# Reshaping an antibody against Alteribacillus thioredoxin

The target was thioredoxin from Alteribacillus: MENETSILLFSKEENLYEEKPYYQALLHLNKQCGNEEMNIKIVSANNNDLVKYLGIKTFPSLYVMEGKNMQSVYEGEADSFNIETFLKKNIRCEKGKEMND

The starting binder was an antibody Fv: VH: QVQLVQSGAEVKKPGASVKVSCRASGYTFLLYFISWVRQAPGQGLEWMGWISPLEGDTDYSQKLQGRVTMTTDTSTNTVYMELRTLQSDDTAVYYCARLLATEERGYTYYEITVWGQGTTVTVSS VL: DVVMTQSPLSLPVTLGQPASISCRSSQSLVASSGITLLNWFQQGPGQSPRRLIYKASNRASGVPDRFSGSGSGTDFTLKISRVEAEDVGVYYCMQNLQTPWTFGGGTKVEIK

Predicted starting complex, target first:
Amino acid sequence: MENETSILLFSKEENLYEEKPYYQALLHLNKQCGNEEMNIKIVSANNNDLVKYLGIKTFPSLYVMEGKNMQSVYEGEADSFNIETFLKKNIRCEKGKEMND
Amino acid sequence: QVQLVQSGAEVKKPGASVKVSCRASGYTFLLYFISWVRQAPGQGLEWMGWISPLEGDTDYSQKLQGRVTMTTDTSTNTVYMELRTLQSDDTAVYYCARLLATEERGYTYYEITVWGQGTTVTVSS
Amino acid sequence: DVVMTQSPLSLPVTLGQPASISCRSSQSLVASSGITLLNWFQQGPGQSPRRLIYKASNRASGVPDRFSGSGSGTDFTLKISRVEAEDVGVYYCMQNLQTPWTFGGGTKVEIK
């Protein structure tokens, strides 16, 4: 059985305006997944055990996981186009493989 | 476990205001909208509007425009609905509901996925 | 506003028998993309509503397969193939094609 894909955004939630392009890209991904509801979680920088365990030092950082295995990371500019491009390369939703009619 | 937990019952006099809270848990708050729907005693359901926690945008039913305000507090994953200038026909159970935005073939629509437990607001003269 | 009309208002049913609820809209609920934006909710006594059916015919997660939705355009049907005691309550259709979202008047299902 394949492990489920999940997405972790490691975030300083007090910096929402600066991090907003990451959230906007994730909202767009969530729209495209629809009722399959991709597993997307926000992990706070404030003394979180997962932050310590994974050694996260850059915020925001966007991790794509398959089960417990890290598959890819985005830590680049807060630019929604670049973040969406990263997500499209690394994520496939099960919903609708329909092409234009 | 996705949950929406609302504040307790309110009794108000005509002309007062009420502010109902809706605290979300078990999902990523900023990635979903919240809508409010009310149900008068013995009657059906009436849509009131929605809010985007991420953008702060709102869309209110024209019937309630000018009397309703929806806000969020992202630090507590909470949405508030305030209804002002209450009248007796505002007596109802008020529900918050989580909306999933979905895009198919370039078309975006919104679906109610989870409901709160409801908050009874009684307006009596 | 889109007017949603349900029938019947009250539906007494014998346990184990089928039930059928009608919903009609004042205009087509088919979006330009071809998606039909009609939903069904169930509200048990003293409970908040829960989602049963979305996009006219898709069962929400955890909804038993005795519930089915059908229809297109302006005429829609919710069917319960074998009514169980837990199915008592009020059923509402709702359109989410355009704001304001509007609900049908409800159909109360009771065990007779």
């Amino acid at each position: 059985m394949e492990n489920e894909t999940s997405i972790l955004l490691f975030s300083k939630e007090e910096n929402l305006y600066e991090e907003k392009p990451y959230y906007q890209a994730l909202l767009h991904l969530n729209k495209q997944c629809g009722n399959e509801e991709m597993n997307i979680k926000i992990v706070s920088a404030n003394n979180n055990d997962l932050v310590k365990y994974l050694g996260i030092k850059t915020f925001p950082s966007l991790y794509v996981m398959e089960g417990k295995n890290m598959q890819s990371v985005y830590e680049g500019e807060a630019d929604s186009f670049n973040i969406e491009t990263f997500l499209k390369k690394n994520i496939r939703c099960e919903k609708g493989k329909e092409m234009n009619d | 476990q996705v949950q929406l937990v609302q504040s307790g019952a309110e009794v108000k006099k005509p002309g007062a205001s009420v502010k109902v809270s809706c605290r979300a848990s078990g999902y990523t708050f900023l990635l979903y909208f919240i809508s409010w729907v009310r149900q008068a005693p013995g009657q059906g359901l009436e849509w009131m509007g929605w809010i985007s926690p991420l953008e702060g945008d709102t869309d209110y039913s024209q019937k309630l425009q000018g009397r309703v305000t929806m806000t969020t507090d992202t630090s507590t994953n909470t949405v508030y609905m305030e209804l002002r200038t209450l009248q007796s026909d505002d007596t109802a159970v008020y529900y918050c509901a989580r909306l999933l935005a979905t895009e198919e073939r370039g078309y975006t629509y919104y679906e109610i996925t989870v409901w709160g437990q409801g908050t009874t607001v009684t307006v009596s003269s | 506003d889109v007017v949603m009309t349900q029938s019947p208002l009250s539906l007494p049913v014998t346990l184990g028998q089928p039930a059928s609820i009608s919903c009609r809209s004042s205009q087509s609920l088919v979006a330009s993309s071809g998606i039909t934006l009609l939903n069904w909710f169930q509200q048990g006594p003293g409970q908040s509503p829960r989602r049963l059916i979305y996009k006219a015919s898709n069962r929400a997660s955890g909804v038993p397969d005795r519930f089915s939705g059908s229809g297109s355009g302006t005429d829609f049907t919710l069917k319960i193939s074998r009514v169980e005691a837990e199915d008592v309550g009020v059923y509402y259709c709702m359109q989410n094609l355009q704001t304001p979202w509007t609900f049908g008047g409800g159909t109360k299902v009771e065990i007779k």

Numbering runs sequentially along each chain. The site comprised a helical face of the target from Leu16 to Gln32, a loop bearing Gly34, Asn35 and Glu37, and a strand from Ile40 to Ile42. However plausible they seem, all the structures and binding effects here were computed, never measured. Each mutant was compared with the working design, the best up to that point.

## Heavy-chain Tyr30 and Ile54

We begin with tyrosine in place of heavy-chain Leu30, which lay against target Leu16 and Tyr23, and isoleucine in place of Leu54, which touched Lys20, Tyr23, Gln24 and Leu27. The pair was predicted to be very harmful. No reliable complex emerged, perhaps because this helical face suited leucine's shape.

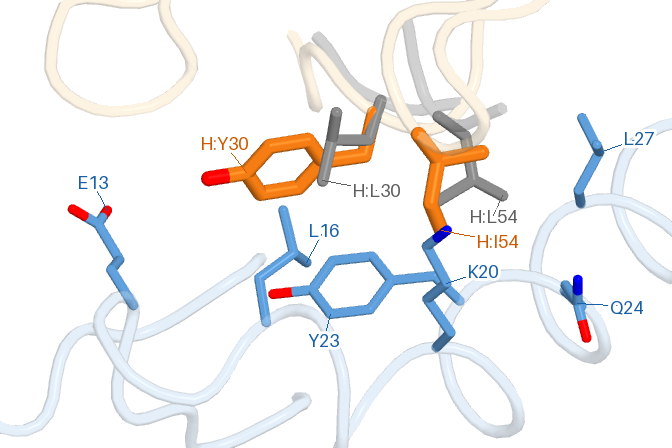
Heavy-chain Ile54 and Tyr30 near target Leu16, Lys20 and Tyr23, with old side chains gray, new ones orange and target residues blue. Here and below, any dashes link polar atoms that lie close in one sampled model; the text follows the consensus of the predictions, so the two can differ.

## Heavy-chain Gln55 and Ser102

Heavy-chain Glu55 formed a salt bridge with target Lys20 and a hydrogen bond with Gln24, while Thr102 rested on Gly34. With glutamine and serine in their places, the mutant was a far poorer predicted binder. Its placement was uncertain; losing either the charge or threonine's methyl group could have mattered.

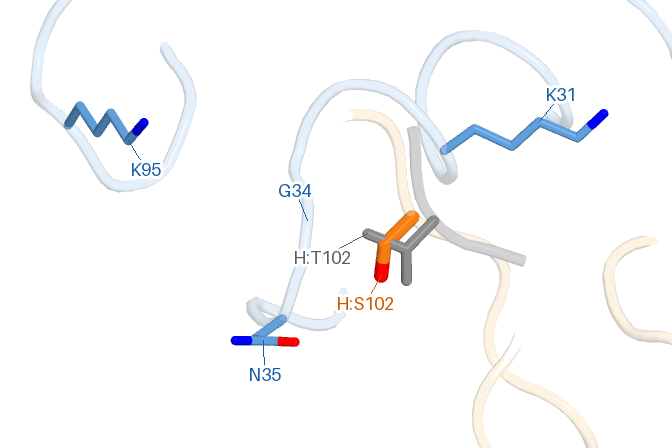
Heavy-chain Ser102 near target Lys31, Gly34 and Asn35.

## Heavy-chain Ala98 and Tyr105

Next came alanine in place of heavy-chain Arg98, the salt-bridge partner of target Glu37, and tyrosine in place of Arg105, which had no stable contact. The predicted effect was strongly deleterious. The complex could not be modelled confidently, but the missing bridge was a natural suspect.

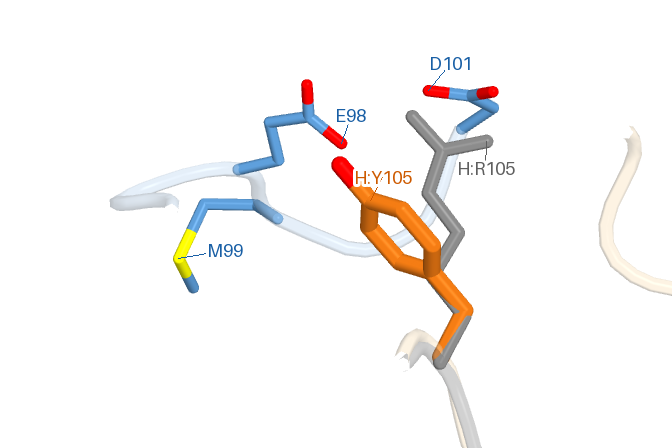
Heavy-chain Tyr105, overlaid on the earlier pose, with target Glu98, Met99 and Asp101.

## Heavy-chain Met54 and His98

This mutant had methionine in place of heavy-chain Leu54, on the target helix, and histidine in place of Arg98, opposite Glu37. Predicted binding fell sharply, leaving no trustworthy pose. Histidine, shorter and mostly uncharged, was probably a weak substitute for arginine.

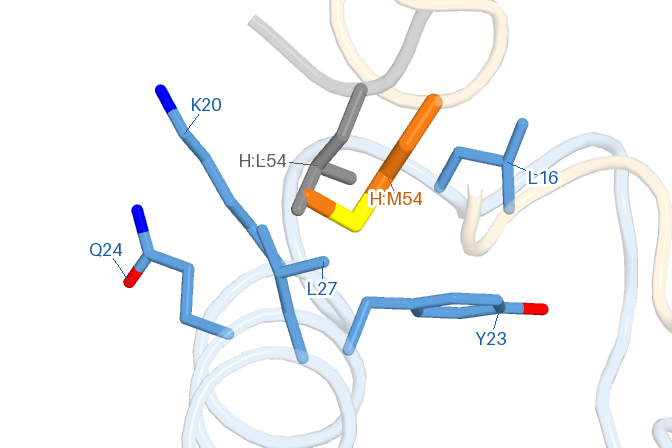
Heavy-chain Met54 near target Lys20, Tyr23, Gln24 and Leu27.

## Heavy-chain Val30 and Asp54

Both heavy-chain leucines beside target Tyr23 changed, with valine in place of Leu30 and aspartate in place of Leu54. This was predicted to be severely harmful. The docking was unsettled, though shortening one nonpolar side chain and charging the other plausibly spoiled the packing.

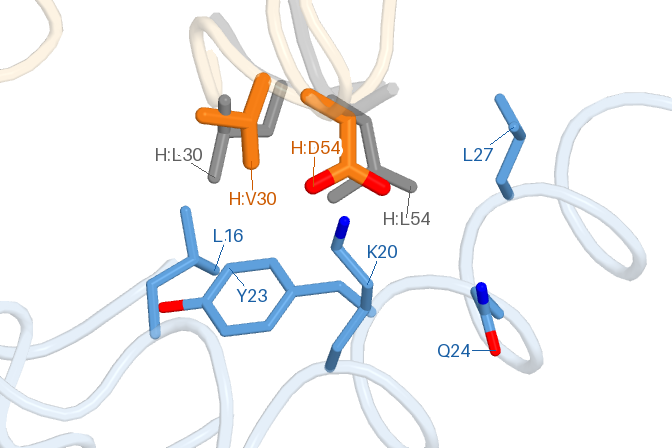
Heavy-chain Asp54 and Val30, overlaid on the earlier pose, with target Leu16, Tyr23 and Leu27.

## Heavy-chain Phe100 and light-chain Thr54

Here we had phenylalanine in place of heavy-chain Leu100, which touched target Gly34 and Asn35, and threonine in place of light-chain Tyr54, another neighbor of Asn35. The result was predicted to be neutral, and the working design stayed.

Phe100 additionally reached target Asn30 and Glu36, while Thr54 lost contact. Heavy-chain Glu111 and light-chain Arg51 gave up hydrogen bonds to Asn35. Target Glu36 gained a salt bridge to Arg51 and a backbone hydrogen bond to heavy-chain Tyr32, but sat near the like-charged Glu111. Gains and losses apparently cancelled.

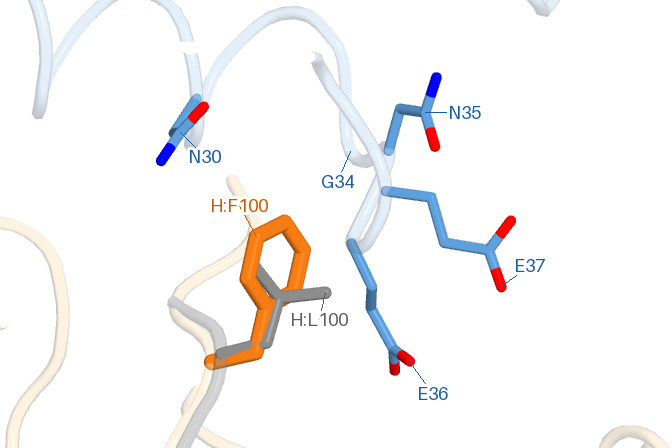
Heavy-chain Phe100 near target Asn30, Gly34, Asn35 and Glu36.

## Heavy-chain Ser102 and Ile113

Serine in place of heavy-chain Thr102, over target Gly34, was now paired with isoleucine in place of Thr113, which grazed Glu37. Predicted binding was much poorer, with no dependable pose. Two such results cast suspicion on Ser102, although it was never tested alone.

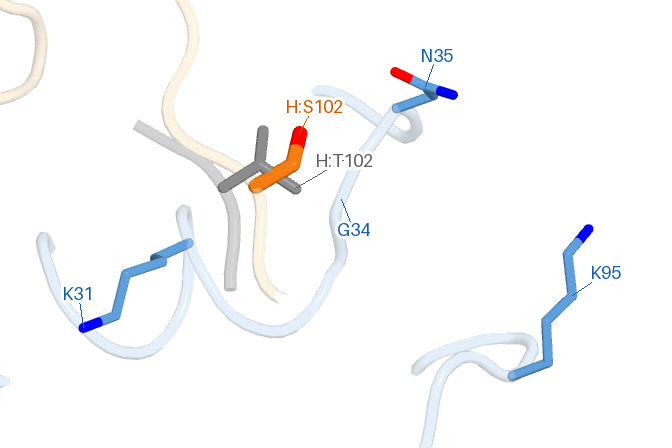
Heavy-chain Ser102 beside target Lys31, Gly34 and Asn35.

## Heavy-chain Arg32 and Tyr105

Arginine went in place of heavy-chain Tyr32, which hydrogen-bonded to target Glu37, and tyrosine in place of Arg105, which lacked a steady partner. The changes were predicted to be highly deleterious. Arginine might seem a good match for glutamate, but no convincing complex formed, leaving the cause unclear.

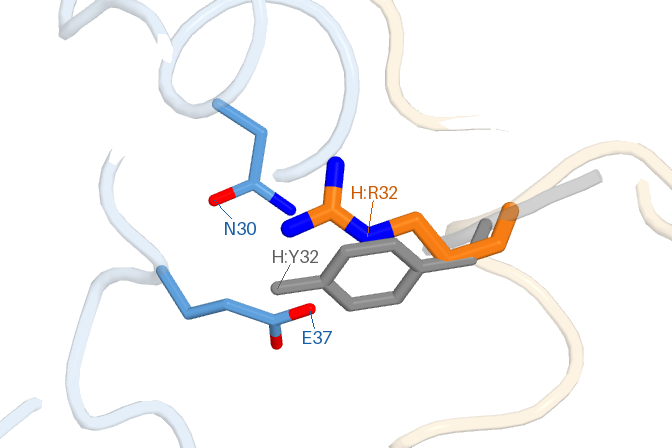
Heavy-chain Arg32 with target Asn30 and Glu37.

## Heavy-chain Asp102 and Lys104

Now consider aspartate in place of heavy-chain Thr102, against target Gly34, and lysine in place of Glu104, which brushed Lys95. This mutant was a poorer predicted binder. Asp102 still touched Gly34, and Lys104 held no contact. Glycine offers no countercharge, so aspartate there may have been costly.

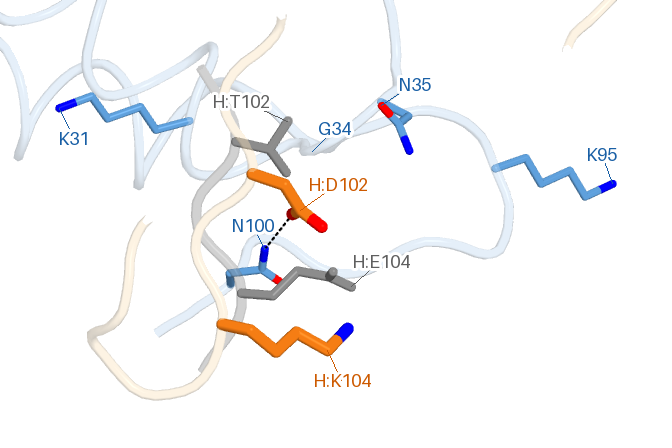
Heavy-chain Asp102 and Lys104 with target Gly34 and Lys95.

## Heavy-chain Gly32 and Ser100

Glycine in place of heavy-chain Tyr32 and serine in place of Leu100 altered the partners of target Glu37, Gly34 and Asn35. The predicted harm was large. No pose was credible, possibly because such small residues left the target loop unsupported.

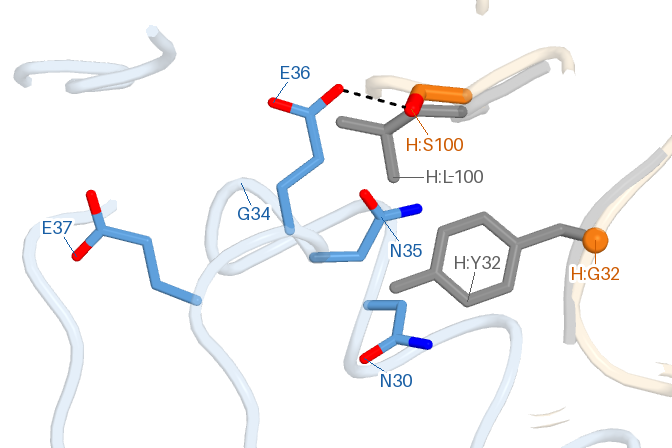
Heavy-chain Ser100 and Gly32 with target Gly34, Asn35 and Glu37.

## Heavy-chain Tyr100 and Trp109

This time there was tyrosine in place of heavy-chain Leu100, by target Gly34 and Asn35, and tryptophan in place of Tyr109, which had no lasting contact. The mutant was a much poorer predicted binder.

Tyr100 kept the packing and hydrogen-bonded to Gly34's backbone; Trp109 engaged nothing consistently. Target Asn35 lost heavy-chain Glu111 and light-chain Arg51 and Tyr54. The phenylalanine mutant had similar losses, so the absence of its compensating Glu36 contacts may explain the difference.

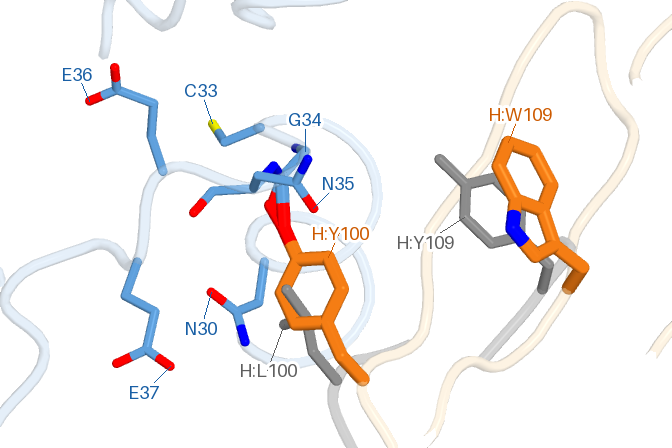
Heavy-chain Tyr100 and Trp109 with target Gly34, Asn35 and Glu36.

## Heavy-chain Asn30 and His103

Heavy-chain Leu30 touched target Leu16 and Tyr23, and Glu103 lay along Lys31, joined backbone to backbone by a hydrogen bond. Asparagine and histidine in their places were predicted to be very deleterious. The pose was doubtful; lost nonpolar packing or lost negative charge could have been responsible.

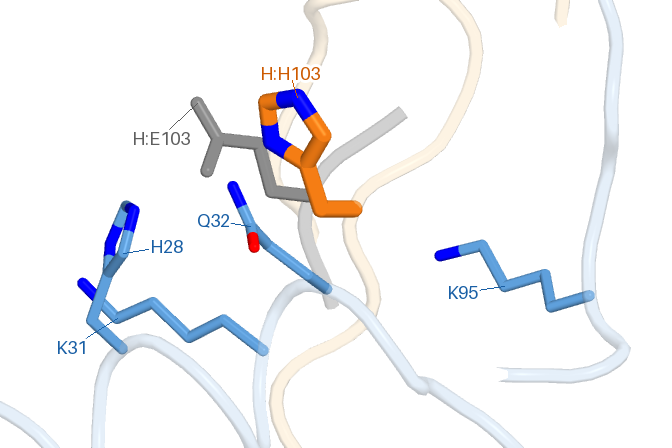
Heavy-chain His103, overlaid on the earlier pose, with target His28, Lys31 and Gln32.

## Heavy-chain Glu108 and light-chain Ser55

Next came glutamate in place of heavy-chain Thr108 and serine in place of light-chain Lys55, neither of which had steadily touched the target. The pair was predicted to be strongly beneficial and became the working design.

Glu108 packed against target Lys31 and formed a salt bridge with it, while Ser55 made no stable contact. The bridge was the likeliest explanation, although removing the light-chain positive charge may have contributed.

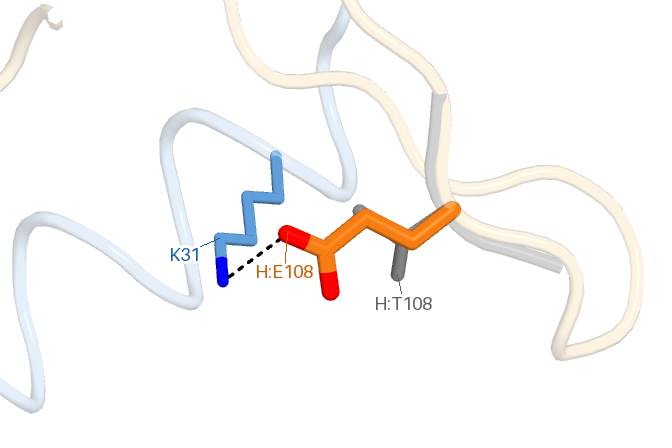
Heavy-chain Glu108 with target Lys31.

## Heavy-chain Val28 and Val102

Valine went in place of heavy-chain Thr28, which touched target Ile42 and hydrogen-bonded to Ile40's backbone, and in place of Thr102, over Gly34. These changes were predicted to be helpful and were carried forward with the previous pair.

Both valines kept their packing, though the Ile40 bond disappeared. Heavy-chain Leu31 gained target Tyr23 but lost a backbone hydrogen bond to Asn30, Leu100 shifted from Gly34 to Glu37, and Glu103 hydrogen-bonded to Gln32. Valine keeps threonine's branched shape without its hydroxyl, which may have suited either surface.

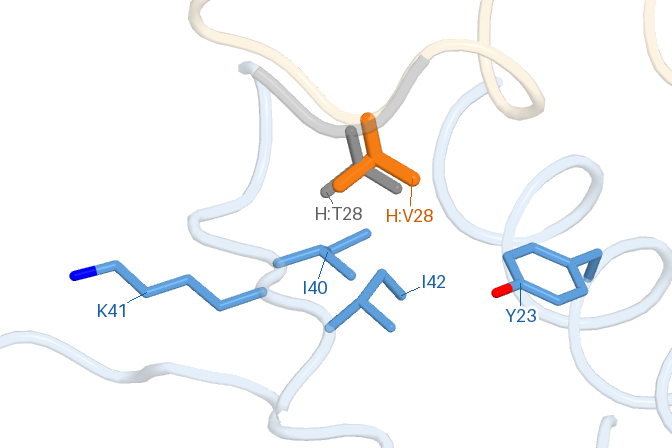
Heavy-chain Val28 near target Tyr23, Ile40 and Ile42.

## Heavy-chain Ala100 and Asp103

We then had alanine in place of heavy-chain Leu100, now against target Asn35 and Glu37, and aspartate in place of Glu103, which held Lys31 and Gln32. Predicted binding dropped steeply. Ala100 lost contact, Asp103 only skimmed Lys31, and heavy-chain Phe33 left target Leu27. Both replacements were probably too short.

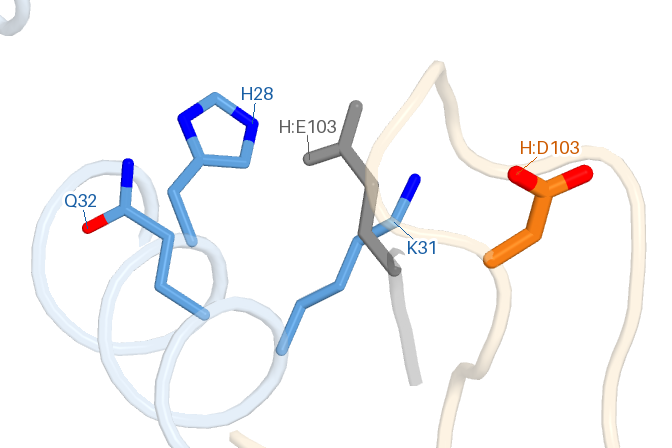
Heavy-chain Asp103 with target His28, Lys31 and Gln32.

## Heavy-chain Arg32 and Val54

Arginine in place of heavy-chain Tyr32, bonded to target Glu37, accompanied valine in place of Leu54, on the helix. The combination was predicted to be very harmful.

Arg32 merely brushed target Asn30, and Val54 scarcely reached the helix. Heavy-chain Glu55 lost its bridge to Lys20, Leu100 left Glu37, and light-chain Arg51 released Asn35, suggesting a general loosening.

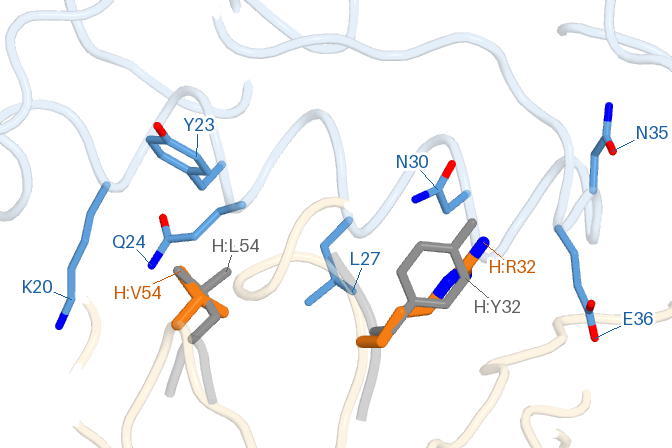
Heavy-chain Val54 and Arg32 with target Lys20, Tyr23, Leu27 and Asn30.

## Heavy-chain Ala30 and Glu32

With alanine in place of heavy-chain Leu30, now touching just target Tyr23, and glutamate in place of Tyr32, the partner of Glu37, the mutant was a far poorer predicted binder.

Ala30 still met Tyr23, but Glu32 hydrogen-bonded to target Asn30 instead. Heavy-chain Leu31, Phe33 and Leu100 lost Tyr23, Leu27 and Glu37, respectively. Since arginine and glycine mutants also fared badly, position 32 probably needed tyrosine's ring and hydroxyl.

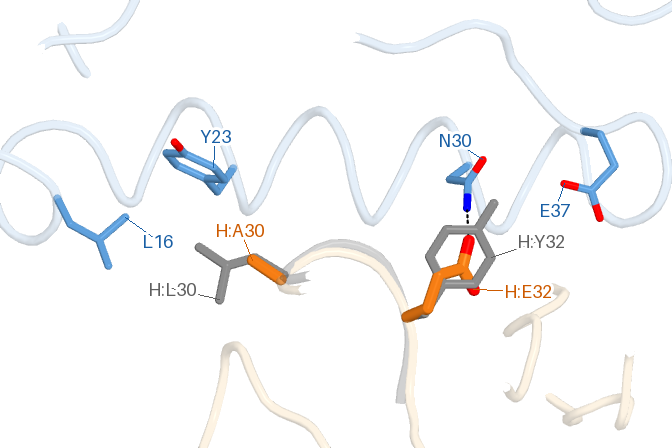
Heavy-chain Glu32 and Ala30 with target Tyr23, Asn30 and Glu37.

## Heavy-chain Tyr31 and Ile101

Here tyrosine stood in place of heavy-chain Leu31, nestled among target Tyr23, Leu26, Leu27 and Ile40, and isoleucine in place of Ala101, against Lys31. The changes were predicted to be strongly deleterious. No reliable pose remained, perhaps because the larger side chains crowded snug sites.

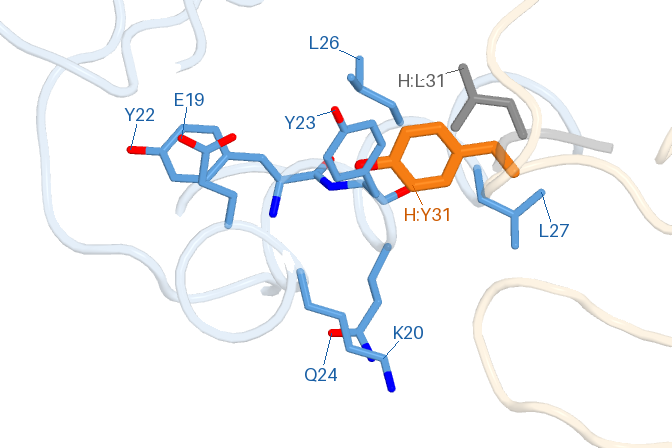
Heavy-chain Tyr31, overlaid on the earlier pose, with target Tyr23, Leu26 and Leu27.

## What this target wanted

The best design carried heavy-chain Val28, Val102 and Glu108 and light-chain Ser55, and was a far better predicted binder than the start, with a confidently modelled interface: VH: QVQLVQSGAEVKKPGASVKVSCRASGYVFLLYFISWVRQAPGQGLEWMGWISPLEGDTDYSQKLQGRVTMTTDTSTNTVYMELRTLQSDDTAVYYCARLLAVEERGYEYYEITVWGQGTTVTVSS VL: DVVMTQSPLSLPVTLGQPASISCRSSQSLVASSGITLLNWFQQGPGQSPRRLIYSASNRASGVPDRFSGSGSGTDFTLKISRVEAEDVGVYYCMQNLQTPWTFGGGTKVEIK

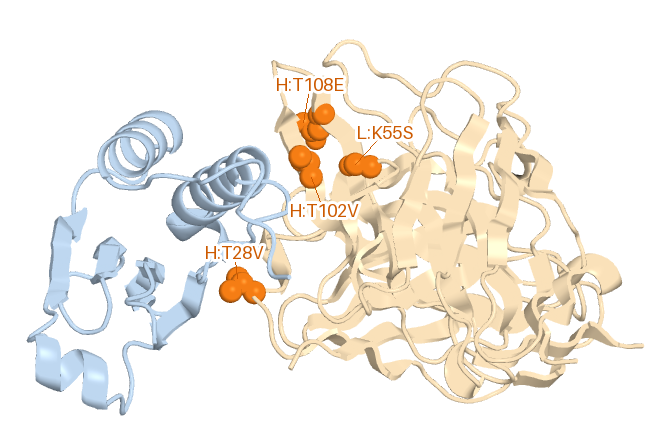
The final complex, with the target pale blue, the binder pale orange and changed side chains as orange spheres.

Because changes came in pairs, preferences at single positions remain inferences. The predictions favored nonpolar heavy-chain residues on the target's helix and strand: leucines at 30, 31 and 54 around Tyr23 and Leu27, supported by Phe33, and Val28 against Ile42. They favored glutamates near the target's lysines, with heavy-chain Glu55 at Lys20, and Glu103 and Glu108 at Lys31 beside a small Ala101.

At the target loop, they favored heavy-chain Tyr32 and Arg98 for Glu37, a sizeable hydrophobic residue at 100 and a branched one at 102, with light-chain Arg51 and Tyr54 around Asn35. They argued against resizing the helix-facing leucines, replacing Tyr32, shortening Leu100 or Glu103, putting serine or aspartate at 102, and giving up the salt bridges.